# Reading a nanobody interface on a stress-response A/B barrel protein

The target is a stress-response A/B barrel domain-containing protein: MSGPIRHIVMWRLRGETPDERAAARSKVKTLFEGLRGRIDGLTHIEVGVDVSDVDYACDVVLFSEFTDHAALAAYATHPEHLRVREALGDLRIGRFQVDYPIKETGA

The binder is a nanobody, a single antibody domain, and it starts as: EVQLVESGGGQVETGGSLRLSCQASGSIYSIALMAWFRQRPGKEREFVATIIMRSGATTYGSSVKGRFTISRDNAKSTVYLQMNSLKPEDTAVYYCYAMLQLSDSWGQGTQVTVSS

A model of the two together, with the target as the first chain:
Amino acid sequence: MSGPIRHIVMWRLRGETPDERAAARSKVKTLFEGLRGRIDGLTHIEVGVDVSDVDYACDVVLFSEFTDHAALAAYATHPEHLRVREALGDLRIGRFQVDYPIKETGA
Amino acid sequence: EVQLVESGGGQVETGGSLRLSCQASGSIYSIALMAWFRQRPGKEREFVATIIMRSGATTYGSSVKGRFTISRDNAKSTVYLQMNSLKPEDTAVYYCYAMLQLSDSWGQGTQVTVSS
């Protein structure tokens, strides 16, 4: 429970037109990747944007890593993270998530 | 949707104790975590304590660690903040917060005043 954790979240986003969907995807990417370097224990963060465009795809995926469970727990209510959530408003309309421990590679 | 109602605020002398309650209603099974924040006069809102609803795991802000305890009563859909060894610096409006899947919910706030 106290080793490195990978935090994966996929969202479906609000948008009626392709331009609105593209803007929403870009906004999520910009806001979350802006957390890089601002959250203790957040060791990796990136947002991927879907290119498949199948009707069951989410719009974006947050791929992030934390030093341990405590860091992930602190991230949940970190002021910078809450500012991102506030900025997103009601933009997110579906959410799927997996958190899992990262196995030590022994390097 | 989730509605949060805080109670238990009030005035207390330095060194005293208070217990805040936050009762959740509505879509309570969608709450991932609940937390307390506070806003001191003229300051930005700051994190106080959090509890993960499924696991019961807790995290505290450095200024309150060792003095405050967050706990839950799932049967009553309520979280508590036990505040001991209170200082004048703890004077603030205390807000209950719930993190949901797609949104956040905030309570109206309850005033805590610690007199010297």
């Amino acid at each position: 429970m106290s080793g490195p954790i990978r935090h994966i979240v996929m969202w479906r986003l609000r948008g009626e037109t392709p331009d609105e969907r593209a803007a929403a995807r870009s906004k999520v990417k910009t806001l979350f990747e802006g957390l890089r370097g601002r959250i203790d224990g957040l060791t990796h963060i990136e947002v991927g944007v879907d290119v498949s465009d199948v009707d069951y795809a989410c719009d974006v995926v947050l791929f992030s890593e934390f030093t341990d469970h405590a860091a992930l727990a602190a991230y949940a209510t970190h002021p910078e993270h809450l500012r991102v959530r506030e900025a997103l408003g009601d933009l997110r309309i579906g959410r799927f998530q997996v958190d899992y421990p990262i196995k030590e590679t022994g390097a | 949707e989730v509605q949060l109602v805080e109670s238990g605020g009030g005035q207390v002398e330095t060194g005293g104790s208070l217990r805040l309650s936050c009762q959740a209603s509505g879509s309570i099974y969608s709450i991932a975590l609940m937390a307390w924040f506070r806003q001191r006069p003229g300051k930005e809102r700051e994190f106080v304590a959090t509890i993960i609803m499924r696991s019961g795991a807790t995290t505290y802000g450095s200024s309150v660690k060792g003095r405050f305890t967050i706990s839950r009563d799932n049967a009553k859909s309520t979280v508590y903040l036990q505040m001991n060894s209170l200082k004048p610096e703890d004077t603030a409006v205390y807000y209950c917060y719930a993190m949901l899947q797609l949104s956040d919910s905030w309570g109206q706030g309850t005033q805590v005043t610690v007199s010297s």

## The site and the starting contacts

Residue numbers simply count along each chain shown. The target site combines helix residues (Ala76, Thr77, Leu82, Arg85), strand residues (Ile93, Arg95) and loop residues (Asp90, Arg92). It is partly greasy and rich in positive charge.

In the starting model, the binder's framework residues Phe37 and Phe47 cover target Thr77, and Phe37 also reaches Leu82. The CDR3 loop does most of the rest: Tyr97 sits against Leu82, Met99 against Ala76 and Arg85, and Leu102 against Arg92, Ile93 and Gly94. Gln101 bonds with Arg95, and Asp104 forms a salt bridge with Arg85.

Each effect below rests on a structure prediction model's score for the interface; the structures are computed too, and nothing is measured. Every mutant is compared with the reference, the best design so far, and replaces it only if predicted to bind better.

## Along the CDR3 loop

What happens when binder Tyr97 to Phe is combined with Asp104 to Leu? Predicted binding is reduced, and the starting design stays the reference. Tyr97 touches target Leu82, while Asp104 pairs with Arg85. The mutant's modelled interface is too uncertain to read new contacts from, but leucine has no charge to offer Arg85, which probably hurts.

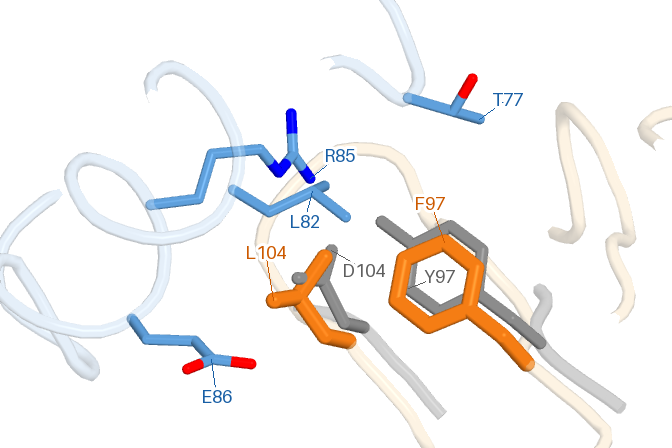
Close-up of Tyr97 to Phe and Asp104 to Leu, with the old side chains gray, the new ones orange and target residues, including Leu82 and Arg85, blue. These views use one predicted model apiece and draw its polar contacts as dashes; the text counts only contacts that most of the models share.

How does the reference respond to Leu102 to Tyr with Ser103 to Asp? This mutant is predicted to impair binding strongly. Before, Leu102 rests on target Arg92, Ile93 and Gly94, and the backbone of Ser103 hydrogen-bonds to Arg85. Afterwards the model settles on no trustworthy interface, so the contacts cannot say which replacement matters.

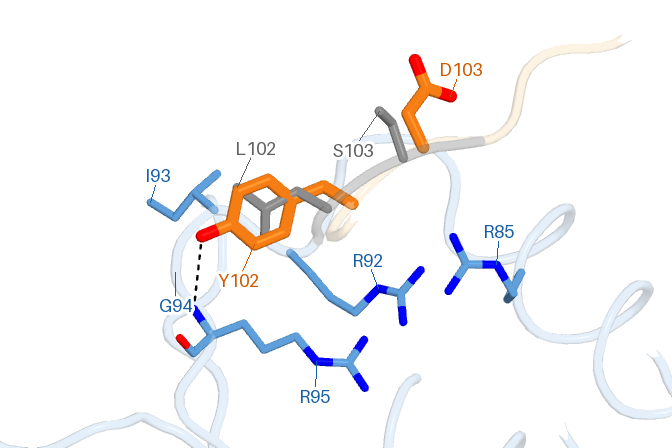
Close-up of Leu102 to Tyr and Ser103 to Asp, near target Arg85, Arg92 and Ile93.

What if Tyr97 to Trp, Gln101 to Glu and Leu102 to Pro arrive together? Predicted binding is improved, and all three replacements enter the reference. Trp97 touches target Thr77 as well as Leu82. Gln101's hydrogen bonds with Arg95 give way to Glu101's salt bridges with Arg85 and Arg95, and residue 102 shifts its contact to Asp90. Ser103 loses its backbone bond to Arg85. A negative charge among arginines likely helps, though the three effects cannot be separated.

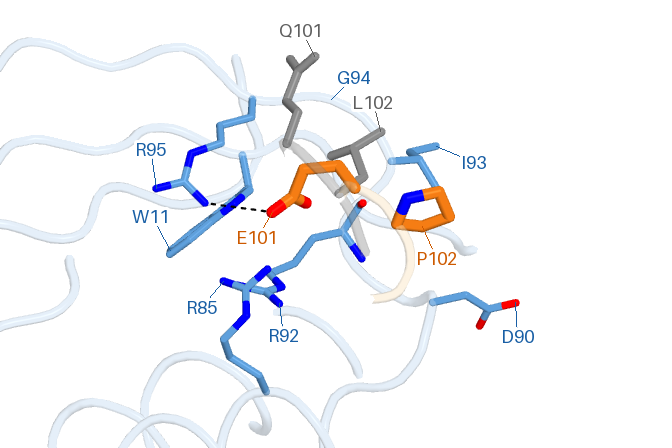
Close-up of Gln101 to Glu and Leu102 to Pro, with target Arg85, Asp90 and Arg95 among the residues drawn.

## CDR2 and the outer part of CDR3

Can Thr50 to Ser in CDR2, paired with Ser103 to Ile in CDR3, change the picture? The pair is predicted to improve binding, and both replacements are kept. Residue 50 only grazes target Thr77 before and after. Residue 103 goes from a faint touch on Gly89 and Asp90 to firm contact with both, plausibly because isoleucine is larger and greasier than serine.

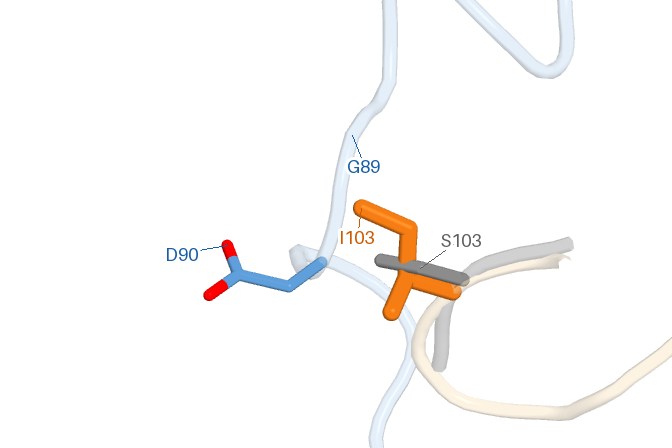
Close-up of Ser103 to Ile beside target Gly89 and Asp90.

Suppose Glu101 to Gln and Pro102 to Leu restore the starting residues at these two positions; what follows? Predicted binding is reduced, so Glu101 and Pro102 remain. In the reference, Glu101 forms salt bridges with target Arg85, Arg92 and Arg95 and a hydrogen bond to Trp11. Gln101 bonds only with Arg95. Leu102 gains contacts with Arg92, Ile93, Gly94 and Arg95, yet Met99, Leu100 and Ile103 each lose one. Losing the negative charge is a likely cost.

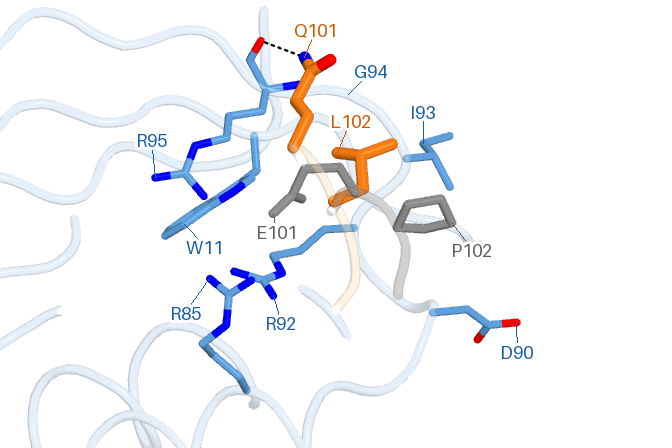
Close-up of Glu101 to Gln and Pro102 to Leu, with target Trp11, Arg85, Arg92 and Arg95 among the residues drawn.

What does Met99 to Tyr do alongside Pro102 to Leu? This mutant is predicted to impair binding strongly, and the reference stands. Tyr99 gains hydrogen bonds to target Arg85 and Arg95 but gives up Met99's contact with Ala76. Leu102 again reaches Arg92 and Ile93. Meanwhile Glu101 loses its salt bridges with Arg85 and Arg92, which may outweigh the new bonds.

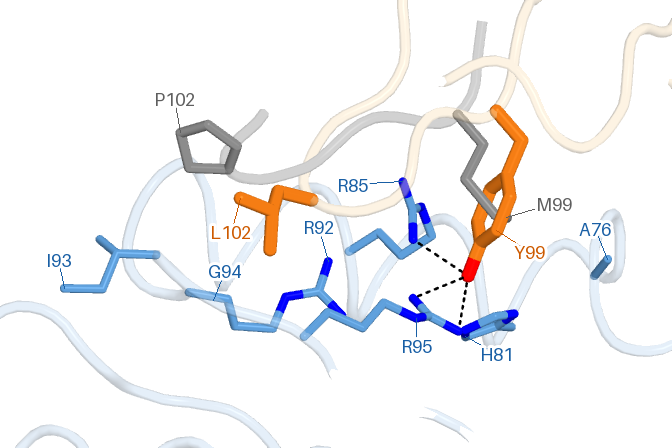
Close-up of Met99 to Tyr and Pro102 to Leu, with target Ala76, Arg85 and Arg92 among the residues drawn.

## CDR1 and CDR2 beside the main loop

Do Ala32 to Gly in CDR1 and Ala57 to Ser in CDR2 matter? Predicted binding is improved, and the reference takes up both. Neither position has a steady target contact before or after, and elsewhere Glu101 loses its bond to target Trp11 and Ile103 its contact with Asp90. The contacts therefore do not explain the gain.

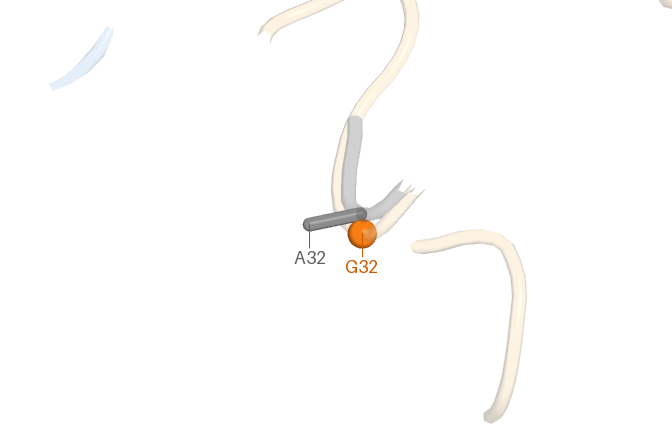
Close-up of Ala32 to Gly, with no target residue close enough to be drawn.

What becomes of the reference with Leu33 to Asn, Leu100 to Tyr and Pro102 to Phe? Together they are predicted to impair binding strongly. Leu33 lightly touches target Ala76 and Thr77, Leu100 bonds to Arg85 through its backbone, and Pro102 meets Asp90 and Ile93. The mutant has no dependable modelled interface, so no single replacement can be blamed.

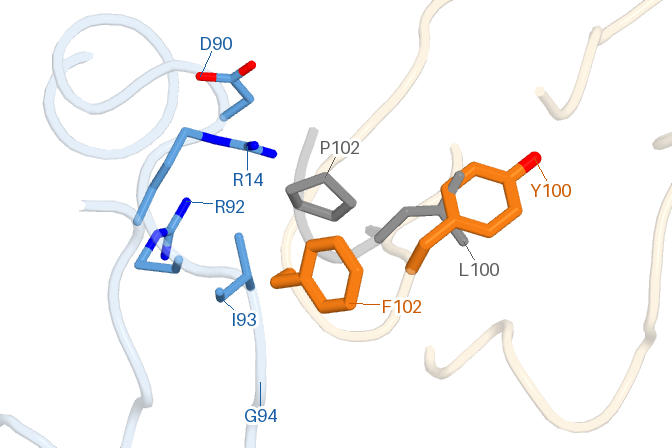
Close-up of Leu100 to Tyr and Pro102 to Phe, laid onto the earlier design's pose near target Asp90, Arg92 and Ile93.

How do Thr59 to Val in CDR2 and Trp97 to Met in CDR3 fare as a pair? They are predicted to impair binding, and neither is kept. Val59 makes firmer contact with target Ala73 than Thr59 did. Met97, however, only grazes Leu82, where Trp97 sat firmly, and Met99 loses Ala76. Giving up the large aromatic ring probably costs more than valine returns.

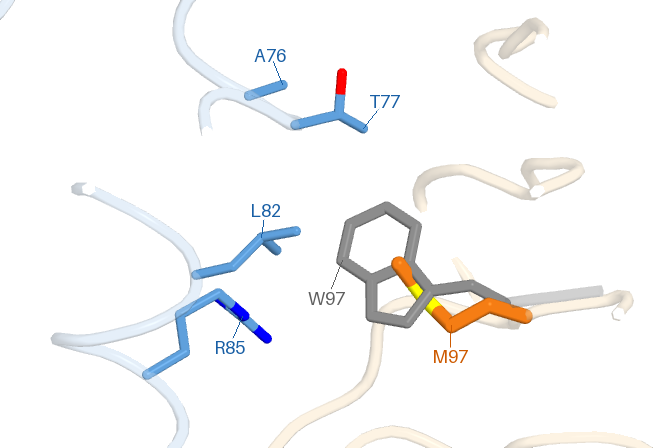
Close-up of Trp97 to Met near target Ala76, Thr77, Leu82 and Arg85.

## CDR3 and position 35

What if Met99 to Tyr, Glu101 to Asp and Asp104 to Tyr are combined? Predicted binding is strongly reduced. In the reference, Met99 covers target Ala76 and Arg85, Glu101 pairs with Arg85, Arg92 and Arg95, and Asp104 pairs with Arg85. No reliable interface emerges for the mutant. Tyr104 lacks aspartate's charge, a possible cause, but the other two replacements are not ruled out.

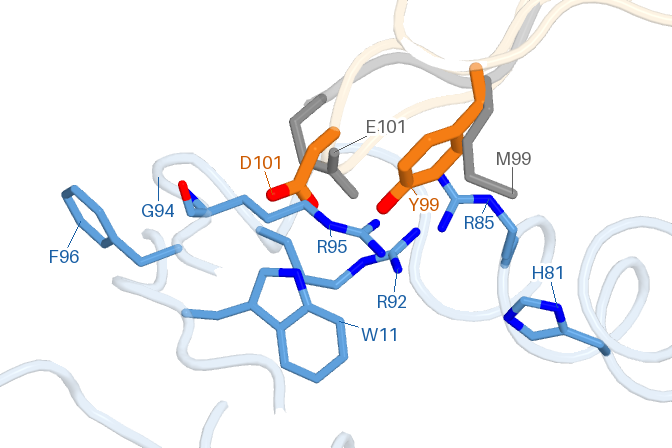
Close-up of Met99 to Tyr and Glu101 to Asp, laid onto the earlier design's pose near target Arg85, Arg92 and Arg95.

Does Ala35 to Val, together with Ile103 to Leu, alter the prediction? Yes: predicted binding is reduced, and the reference is unchanged. Val35 presses more firmly on target Thr77, and Leu103 touches Asp90 as well as Gly89. Contacts are gained, not lost, so they do not account for the result.

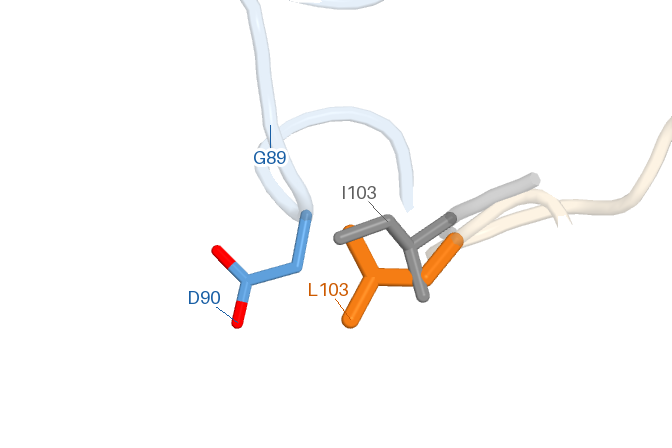
Close-up of Ile103 to Leu beside target Gly89 and Asp90.

What is the effect of Trp97 to Tyr with Glu101 to Gln? The mutant is predicted to impair binding. Tyr97 keeps target Leu82 and adds a hydrogen bond to Arg85, but Gln101 retains only a contact with Arg95, without any salt bridge. Met99 also loses Ala76, and Leu100 its backbone bond to Arg85. The missing charge at 101 is a likely factor.

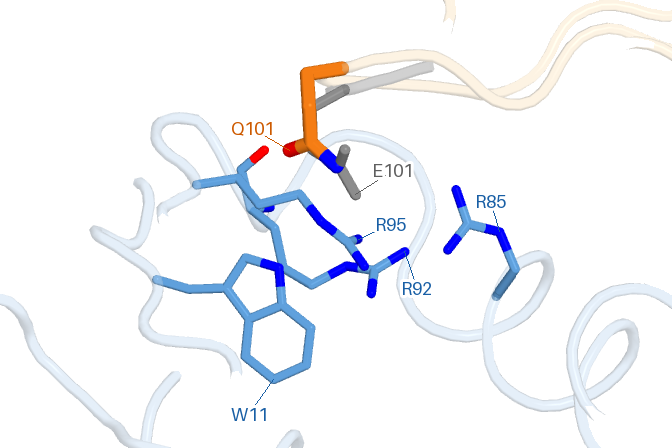
Close-up of Glu101 to Gln near target Trp11, Arg85, Arg92 and Arg95.

And Ala35 to Thr, Leu100 to Val and Glu101 to Tyr at once? Predicted binding is strongly reduced. Ala35 had only a light touch on target Thr77, and Leu100 a backbone bond to Arg85, whereas Glu101 held three arginines. The mutant's interface cannot be modelled with confidence, but tyrosine cannot supply glutamate's charge, which fits the loss.

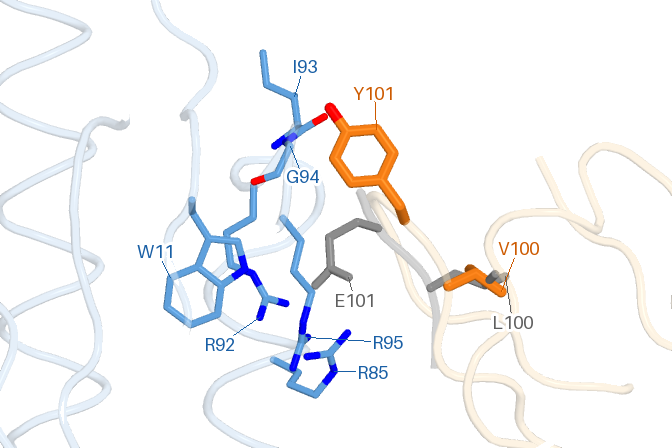
Close-up of Leu100 to Val and Glu101 to Tyr, laid onto the earlier design's pose near target Arg85, Arg92 and Arg95.

## Both ends of CDR3, and position 33

How does the reference take Ile103 to Leu with Asp104 to Asn? This pair is predicted to impair binding strongly. Leu103 still touches target Gly89. Asn104 keeps a hydrogen bond to Arg85 but not the salt bridge, because its side chain is neutral. That lost charge is a plausible reason, though the leucine may contribute.

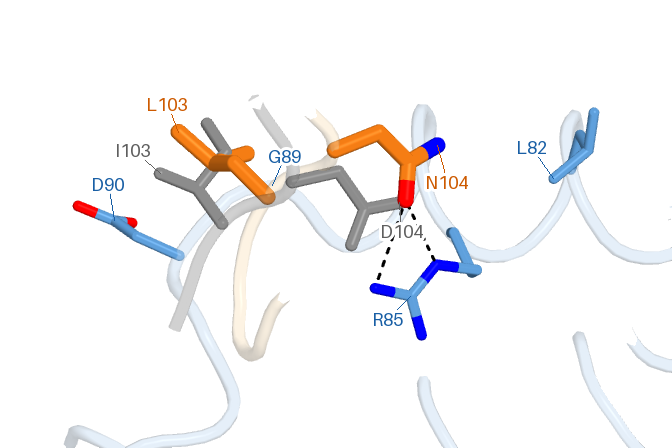
Close-up of Ile103 to Leu and Asp104 to Asn near target Arg85, Gly89 and Asp90.

What do Trp97 to Thr and Glu101 to Tyr bring? Predicted binding falls strongly. Thr97 has no steady contact in place of Trp97's hold on target Leu82. Tyr101 touches Arg92, Ile93, Gly94 and Arg95, and its side chain hydrogen-bonds to the backbone of Ile93 and Gly94. These gains apparently do not make up for the lost ring and charge.

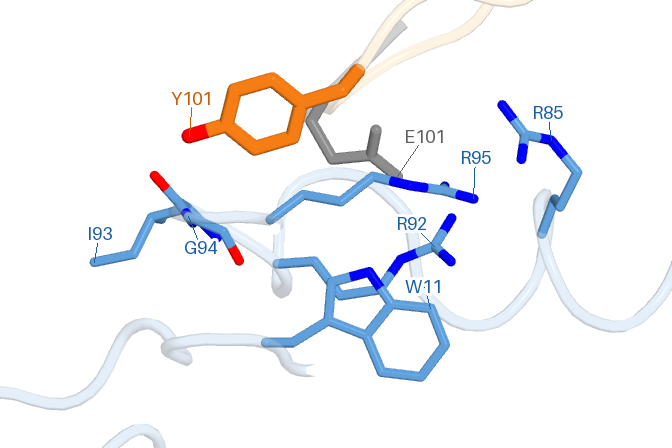
Close-up of Glu101 to Tyr, with target Arg85, Arg92, Ile93 and Gly94 among the residues drawn.

Where does Met99 to Ala lead when joined by Pro102 to Leu? It is predicted to impair binding strongly. Ala99 loses target Ala76 and only brushes Arg85, as expected of a small side chain. Leu102 gains Arg92 and Gly94, and binder Glu44 pairs with Arg83, but Glu101 loses its salt bridges with Arg85 and Arg92.

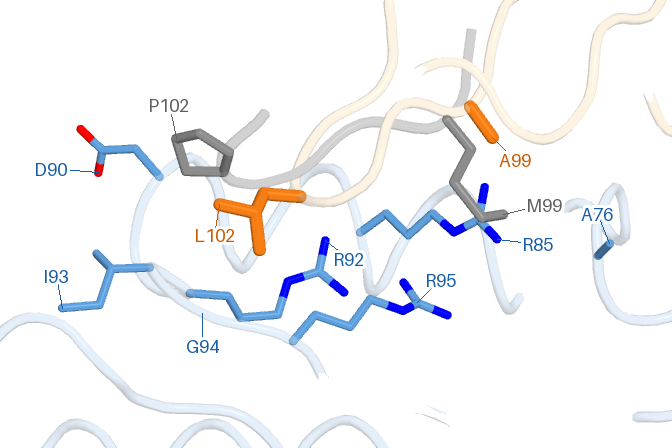
Close-up of Met99 to Ala and Pro102 to Leu, with target Ala76, Arg85 and Arg92 among the residues drawn.

What about Leu33 to Tyr with Leu100 to Phe? Predicted binding is reduced, and the reference holds. Tyr33 gains firm contact with target Ala76, and Glu101 regains its bond to Trp11. Residue 100, though, loses its backbone bond to Arg85, which may be part of the cost.

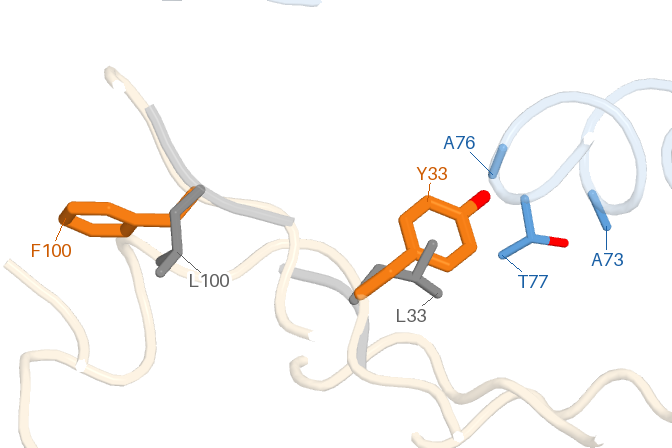
Close-up of Leu33 to Tyr and Leu100 to Phe near target Ala73, Ala76 and Thr77.

The overall best is thus the reference carrying Ala32 to Gly, Thr50 to Ser, Ala57 to Ser, Tyr97 to Trp, Gln101 to Glu, Leu102 to Pro and Ser103 to Ile, with predicted binding far better than the start: EVQLVESGGGQVETGGSLRLSCQASGSIYSIGLMAWFRQRPGKEREFVASIIMRSGSTTYGSSVKGRFTISRDNAKSTVYLQMNSLKPEDTAVYYCWAMLEPIDSWGQGTQVTVSS

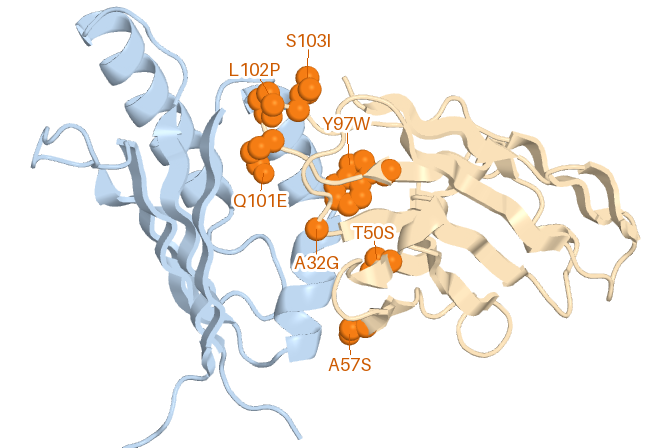
The whole final complex, with the target pale blue, the binder pale orange and the side chains that differ from the start as orange spheres.

## What this target wants from a binder

The predictions favor acidic side chains facing the target's arginines: glutamate at 101 for Arg85, Arg92 and Arg95, and aspartate at 104 for Arg85. Every mutant that removes either charge is predicted to do worse, though always with another replacement present.

They also favor a large aromatic at 97 against Leu82, with tryptophan the best combination found, and methionine at 99 over Ala76 and Arg85. At 102 and 103, proline and isoleucine belong to the best design, but their separate contributions remain unresolved. Leu100 contributes through its backbone, so replacements there may still disturb the loop. Framework Phe37, Arg45 (paired with target Glu86) and Phe47 also make contact, but were never varied.

The predictions advise against neutral residues at 101 or 104 and a small one at 97 or 99. They also warn against counting contacts: several mutants gain some and are still predicted to bind less well, while Ala32 to Gly and Ala57 to Ser together help without touching the target.